The starting design, a 118-residue nanobody, sat with all three CDRs against a DUF2249 domain-containing protein from Mycobacteriaceae, mainly along one helix.

Target: MFMTLFDDPHAIDDTDEFDVRQIPKSQRHPMIFARFDALAAGESFVLVNSHDPIHLREEFARDRPGAYEWRYLEGSQSDRLWRIRIVRITEGDLLGLL

Starting nanobody: EVQLVESGGGLVQPGGSLRLSCTASGMIRKIAFMGWYRQAPGNQRELAATIISSGLKIYADSVKGRFTISRDKNTVYLQMNSLKPEDTAVYYCHLYALVAGRPTRDYWGQGTQVTVSS

Residues are numbered sequentially along each chain, rather than by an antibody convention. The nanobody's Ile52, Leu56 and Ile58 covered the target helix from Gln27 to Ala34. Its Phe33, Tyr96 and Asp106 surrounded the target's Arg35, while its Thr104 held the target's Ala38 and Glu43. All structures and effects on binding described here were computed, and none was measured.

The first round introduced S54T and L98R, at nanobody positions with no stable hold on the target. Predicted affinity rose, and this variant became the incumbent. Thr54 remained free, but Arg98 hydrogen-bonded to the backbone of the target's Ala38 and Leu39 and lay against Ala40. Arginine probably supplied the gain, since it can donate hydrogen bonds to carbonyls exposed where a helix ends.

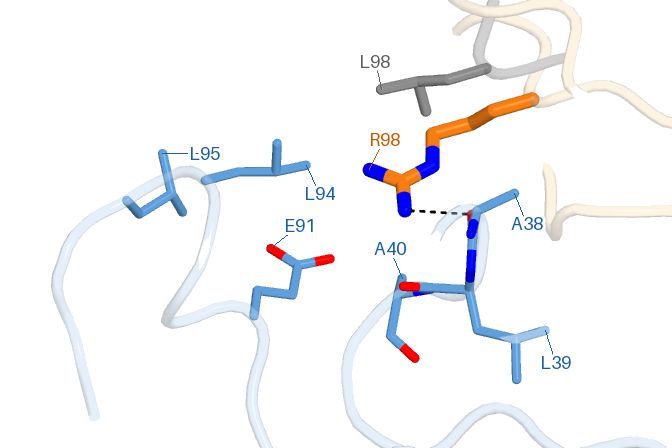
L98R near the target's Ala38, Leu39, Ala40 and Glu91, with the old side chain gray, the new one orange and target residues blue. Only one of the repeated predictions is pictured each time, with dashes for its possible hydrogen bonds; the text goes by what most predictions agree on, which may be fewer bonds.

Round two combined F33L, I52S and Y96F. Phe33 had rested on the target's Phe18, Met31, Ala34 and Arg35, Ile52 on Pro30 and Ala34, and Tyr96 on Arg35 and Ala38. The set was predicted to be deleterious. The pose shifted, Leu33 kept only Arg35, and Ser52 lost contact, although Phe96 added Leu39. The smaller side chains probably left the helix poorly covered.

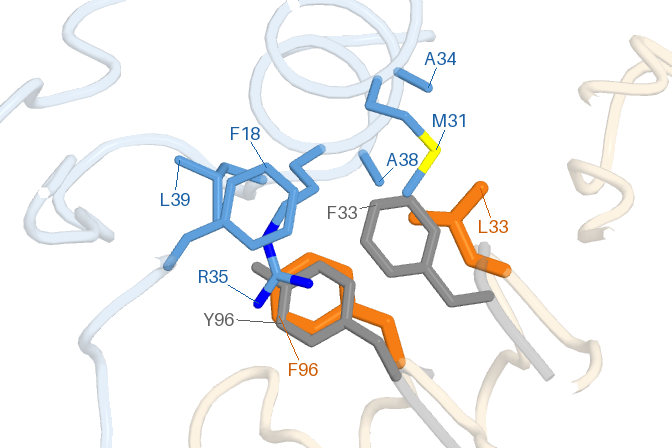
F33L and Y96F with the target's Phe18, Met31, Arg35 and Leu39.

Next came A32G, F33Y and I52S, changing the same Phe33 and Ile52 along with Ala32, which grazed the target's Ala34 and Ala38. Predicted affinity fell. Tyr33 missed Phe18, Ser52 only brushed Ala34, and the nanobody's Arg98 lost its backbone hydrogen bonds. Serine may be too short and polar to replace isoleucine on this nonpolar patch.

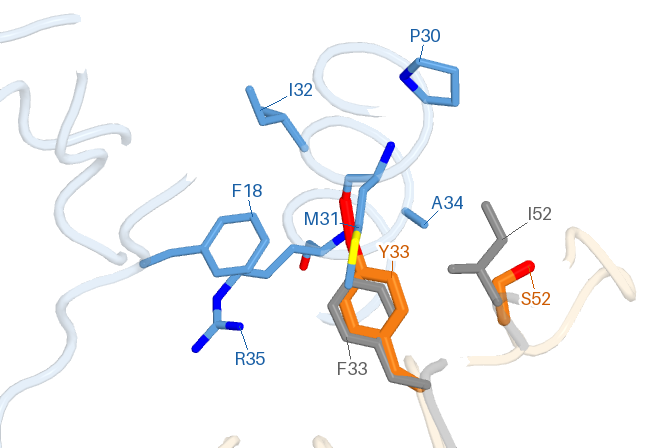
F33Y and I52S with the target's Phe18, Pro30, Met31 and Ala34.

In round four, I58L, Y59K and R98K altered the isoleucine on the target's Gln27 and Met31, a tyrosine skimming Pro24, and the arginine at the helix end. Predicted affinity fell sharply. In a shifted pose, Leu58 kept its partners and the Lys59 backbone bonded to Gln27, but Lys98 merely grazed Glu43. Lysine preserves the charge but lacks arginine's broad array of donors, which may have mattered.

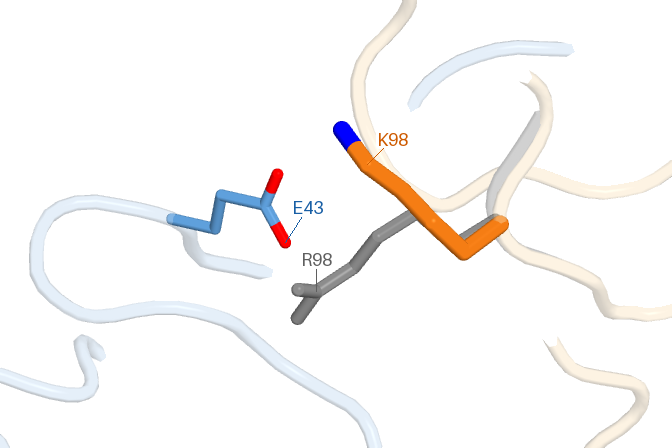
R98K near the target's Glu43, with the old binder laid onto the new pose.

S53M, L56I and Y59L followed in CDR2, where Leu56 lay on the target's Pro30, and Ser53 and Tyr59 lightly touched Ala34 and Pro24, respectively. These mutations were predicted to be deleterious. Neither Met53 nor Ile56 held the target, and Leu59 stayed marginal. Lost packing on Pro30 may have outweighed a new hydrogen bond from the nanobody's Gln44 to the target's Gln22.

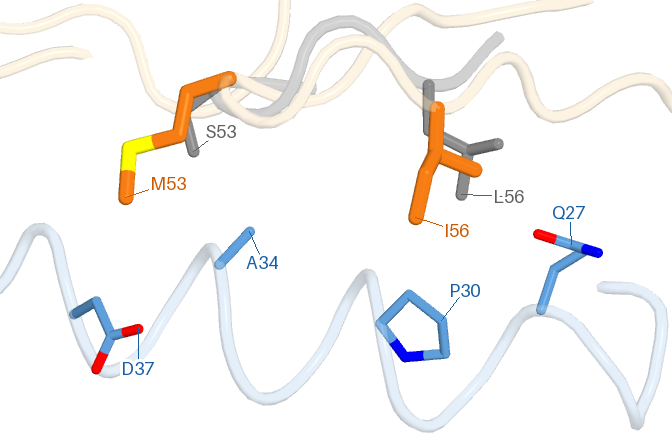
L56I and S53M with the target's Gln27, Pro30, Ala34 and Asp37.

Round six made I52F, S53D and P103I. Ile52 had covered the target's Pro30 and Ala34, while Ser53 grazed Ala34 and Pro103 grazed Glu43. A large fall in predicted affinity followed. Phe52 added Met31 and Ile103 met Glu43, but the nanobody's Phe33 lost Phe18 and Met31, and its Leu56 lost Pro30. The new ring may have crowded its neighbors away.

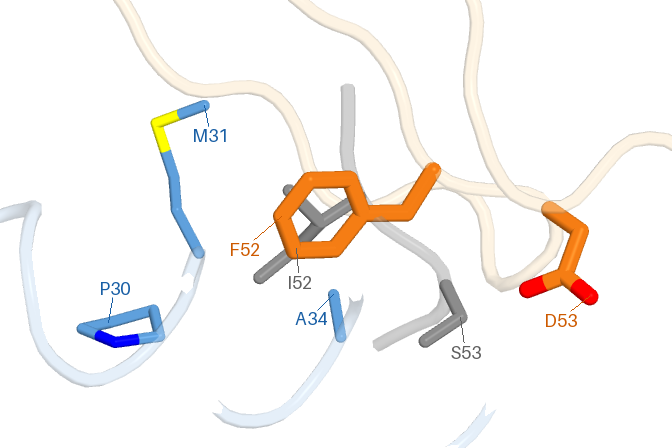
I52F and S53D with the target's Pro30, Met31 and Ala34.

The seventh round joined S53D, beside the target's Ala34, with T104S and D106F. Thr104 had hydrogen-bonded to Ala38 and Glu43, and Asp106 had formed a salt bridge with Arg35. The combination was predicted to be strongly deleterious. The pose moved, Ser104 kept only the Ala38 bond, Phe106 traded the bridge for packing on Phe18 and Arg35, and Asp53 approached the target's Asp37. Lost polar pairings and charge repulsion probably both contributed.

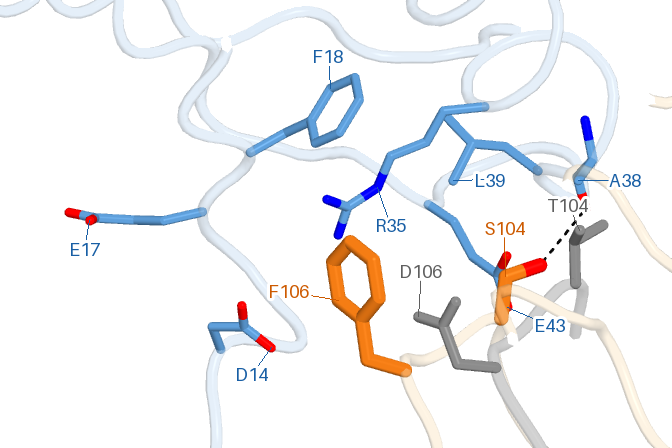
T104S and D106F with the target's Phe18, Arg35, Ala38 and Glu43.

Y96D and P103R replaced the tyrosine on the target's Arg35 and Ala38 and the proline near Glu43. Predicted affinity declined. Asp96 formed a salt bridge with Arg35 and Arg103 reached Asp16, but the nanobody shifted and its Phe33 left Ala34 and Arg35. The added bridge apparently could not offset the disturbed packing.

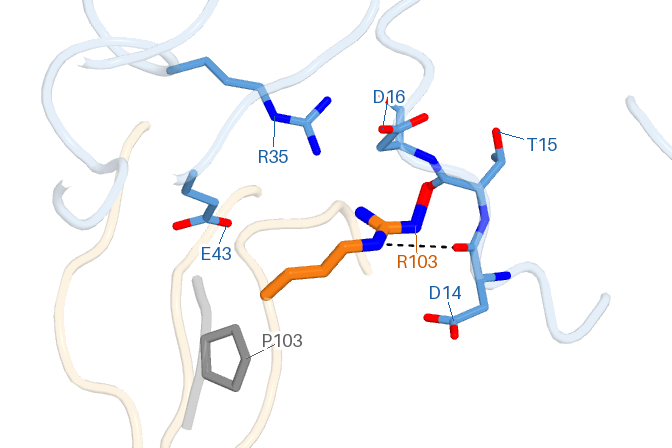
P103R with the target's Asp14, Thr15, Asp16 and Glu43.

Round nine tested F33G, K57T and R98L. Lys57 had no lasting partner, whereas Phe33 lay against the target helix and Arg98 bonded to its end. Predicted affinity fell steeply, and the nanobody could not be placed with confidence. Removing two anchors together was the likely cause.

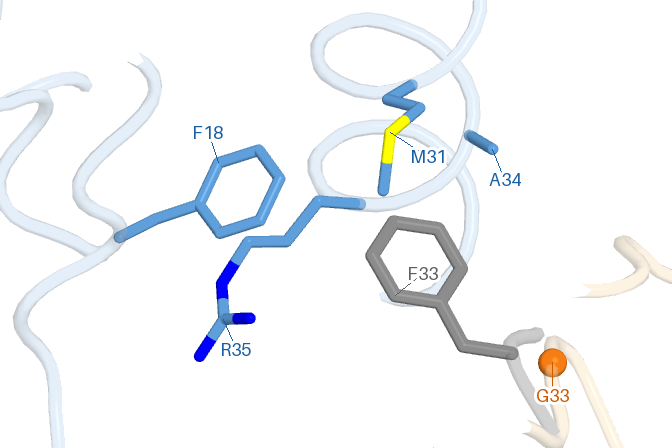
F33G laid onto the earlier pose, with the target's Phe18, Met31, Ala34 and Arg35.

Round ten brought I31L, F33E and R102V. Of the old residues, only Phe33 consistently touched the target, at Phe18, Met31, Ala34 and Arg35. The set was predicted to be beneficial and became the incumbent. Glu33 formed a salt bridge with Arg35, Leu31 and Val102 stayed out of contact, and the nanobody's Thr104 gained packing on Leu39. Charge pairing plausibly more than repaid the lost ring, although the glutamate was never tested alone.

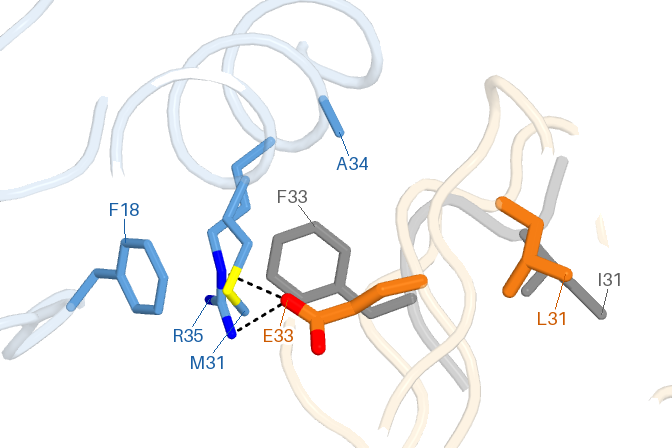
F33E and I31L with the target's Phe18, Met31, Ala34 and Arg35.

A32W, I52Y and I58Y came next. In the new incumbent, Ala32 rested on the target's Ala34 and Arg35, Ile52 on Pro30, Met31 and Ala34, and Ile58 on Gln27 and Met31. Predicted affinity dropped greatly. No reliable pose emerged, perhaps because three bulky rings could not fit so close to the helix.

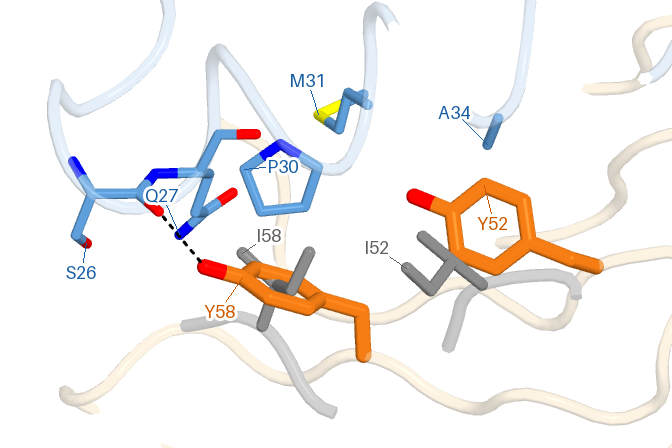
I58Y and I52Y with the target's Gln27, Pro30, Met31 and Ala34.

In round twelve, K30I changed a lysine lying on the target's Ala38, while Y96K and D106G changed two partners of Arg35. The prediction was strongly deleterious, with no dependable placement. Removing an acid and adding a positive charge beside Arg35 probably undid the electrostatic match.

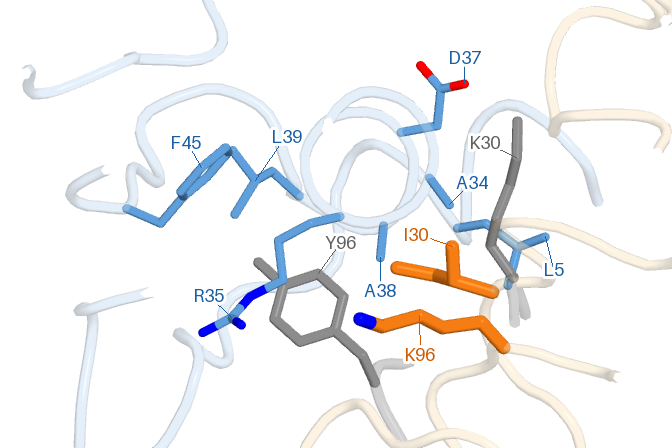
K30I and Y96K with the target's Ala34, Arg35, Asp37 and Ala38.

E33W, I58F and D106G then replaced the acids paired with the target's Arg35 and the isoleucine on Gln27 and Met31. Predicted affinity fell. In an altered pose, Trp33 packed on Phe18, Met31 and Arg35, Phe58 kept the old partners, and Gly106 made a backbone hydrogen bond with Asp13. These contacts seemingly made up only part of what the salt bridges had provided.

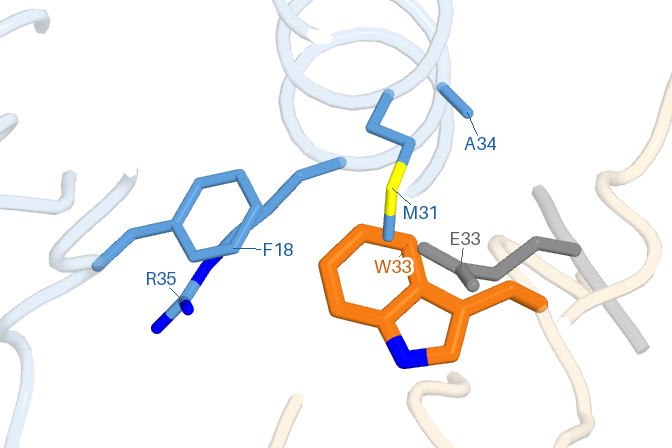
E33W with the target's Phe18, Met31, Ala34 and Arg35.

Round fourteen paired I58L, over the target's Gln27 and Met31, with R98F. Arg98 by then bonded to the Leu39 backbone, lay on Ala40 and formed a salt bridge with Glu91. The pair was predicted to be highly deleterious. Leu58 retained its contacts, but Phe98 scarcely reached Ala38, and the shifted pose brought the nanobody's Lys30 near the target's like-charged Arg88. A phenyl ring offers neither donors nor charge, which probably explained part of the loss.

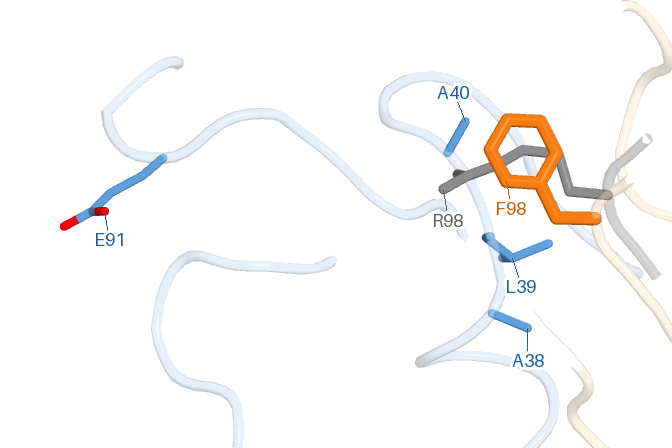
R98F with the target's Ala38, Leu39, Ala40 and Glu91.

I52S and R98Y altered the isoleucine on the target's Pro30, Met31 and Ala34 and the arginine at Leu39, Ala40 and Glu91. Predicted affinity fell markedly, and the pose became uncertain. The nanobody had probably lost its grip at both ends of the helix.

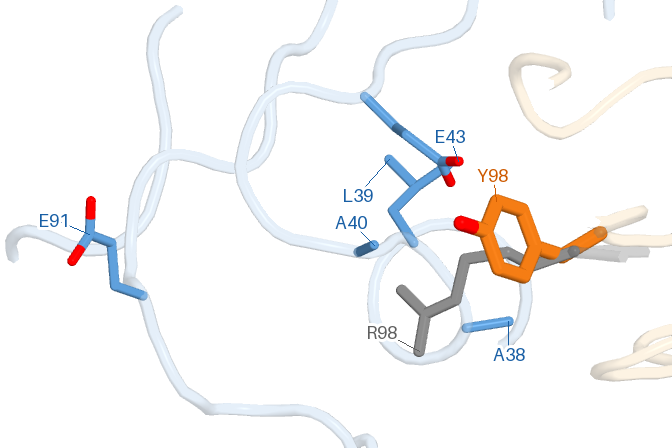
R98Y with the target's Leu39, Ala40, Glu43 and Glu91.

Round sixteen combined I58L and Y96M, where the old residues touched the target's Gln27 and Met31, and Arg35, respectively. The fall in predicted affinity was large. Both replacements kept those partners, and the nanobody's Gln44 gained Gln22, but its Leu56 lost Pro30 and its Arg98 lost the Leu39 bond. These modest changes did not readily explain so large a decline.

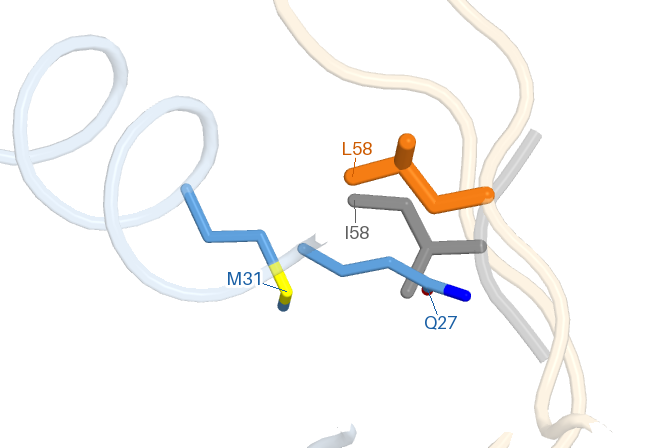
I58L with the target's Gln27 and Met31.

The best design was the incumbent from round ten, carrying I31L, F33E, S54T, L98R and R102V. Its interface was modelled with confidence, and its predicted affinity was far above that of the start.

Final nanobody: EVQLVESGGGLVQPGGSLRLSCTASGMIRKLAEMGWYRQAPGNQRELAATIISTGLKIYADSVKGRFTISRDKNTVYLQMNSLKPEDTAVYYCHLYARVAGVPTRDYWGQGTQVTVSS

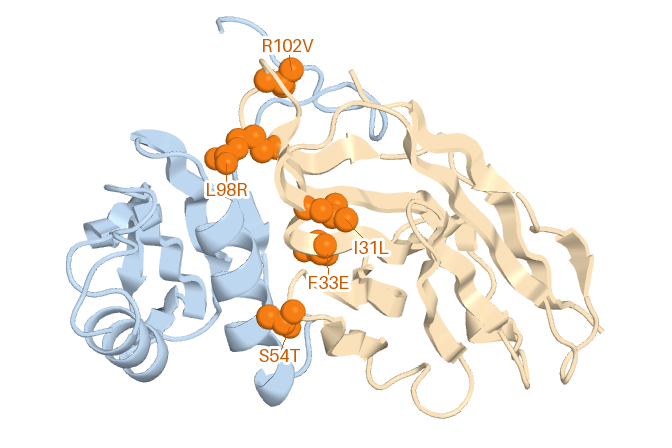
The final complex, with the target pale blue, the nanobody pale orange and side chains that differ from the start as orange spheres.

Mutations always came in groups, so preferences at single positions remained inferences. The predictions favored surrounding the target's Arg35 with acids at nanobody positions 33 and 106 and a tyrosine at 96. At the helix end, they favored Arg98, reaching the target's Leu39 backbone and Glu91, and Thr104, bonding to Ala38 and Glu43. Over the target's Gln27, Pro30, Met31 and Ala34, they favored the aliphatic Ile52, Leu56 and Ile58, with a small Ala32 alongside. They disfavored serine or rings at 52, even a swap between leucine and isoleucine at 56 or 58, an acid at 53 near the target's Asp37, a positive charge beside Arg35, and every replacement tried for Arg98.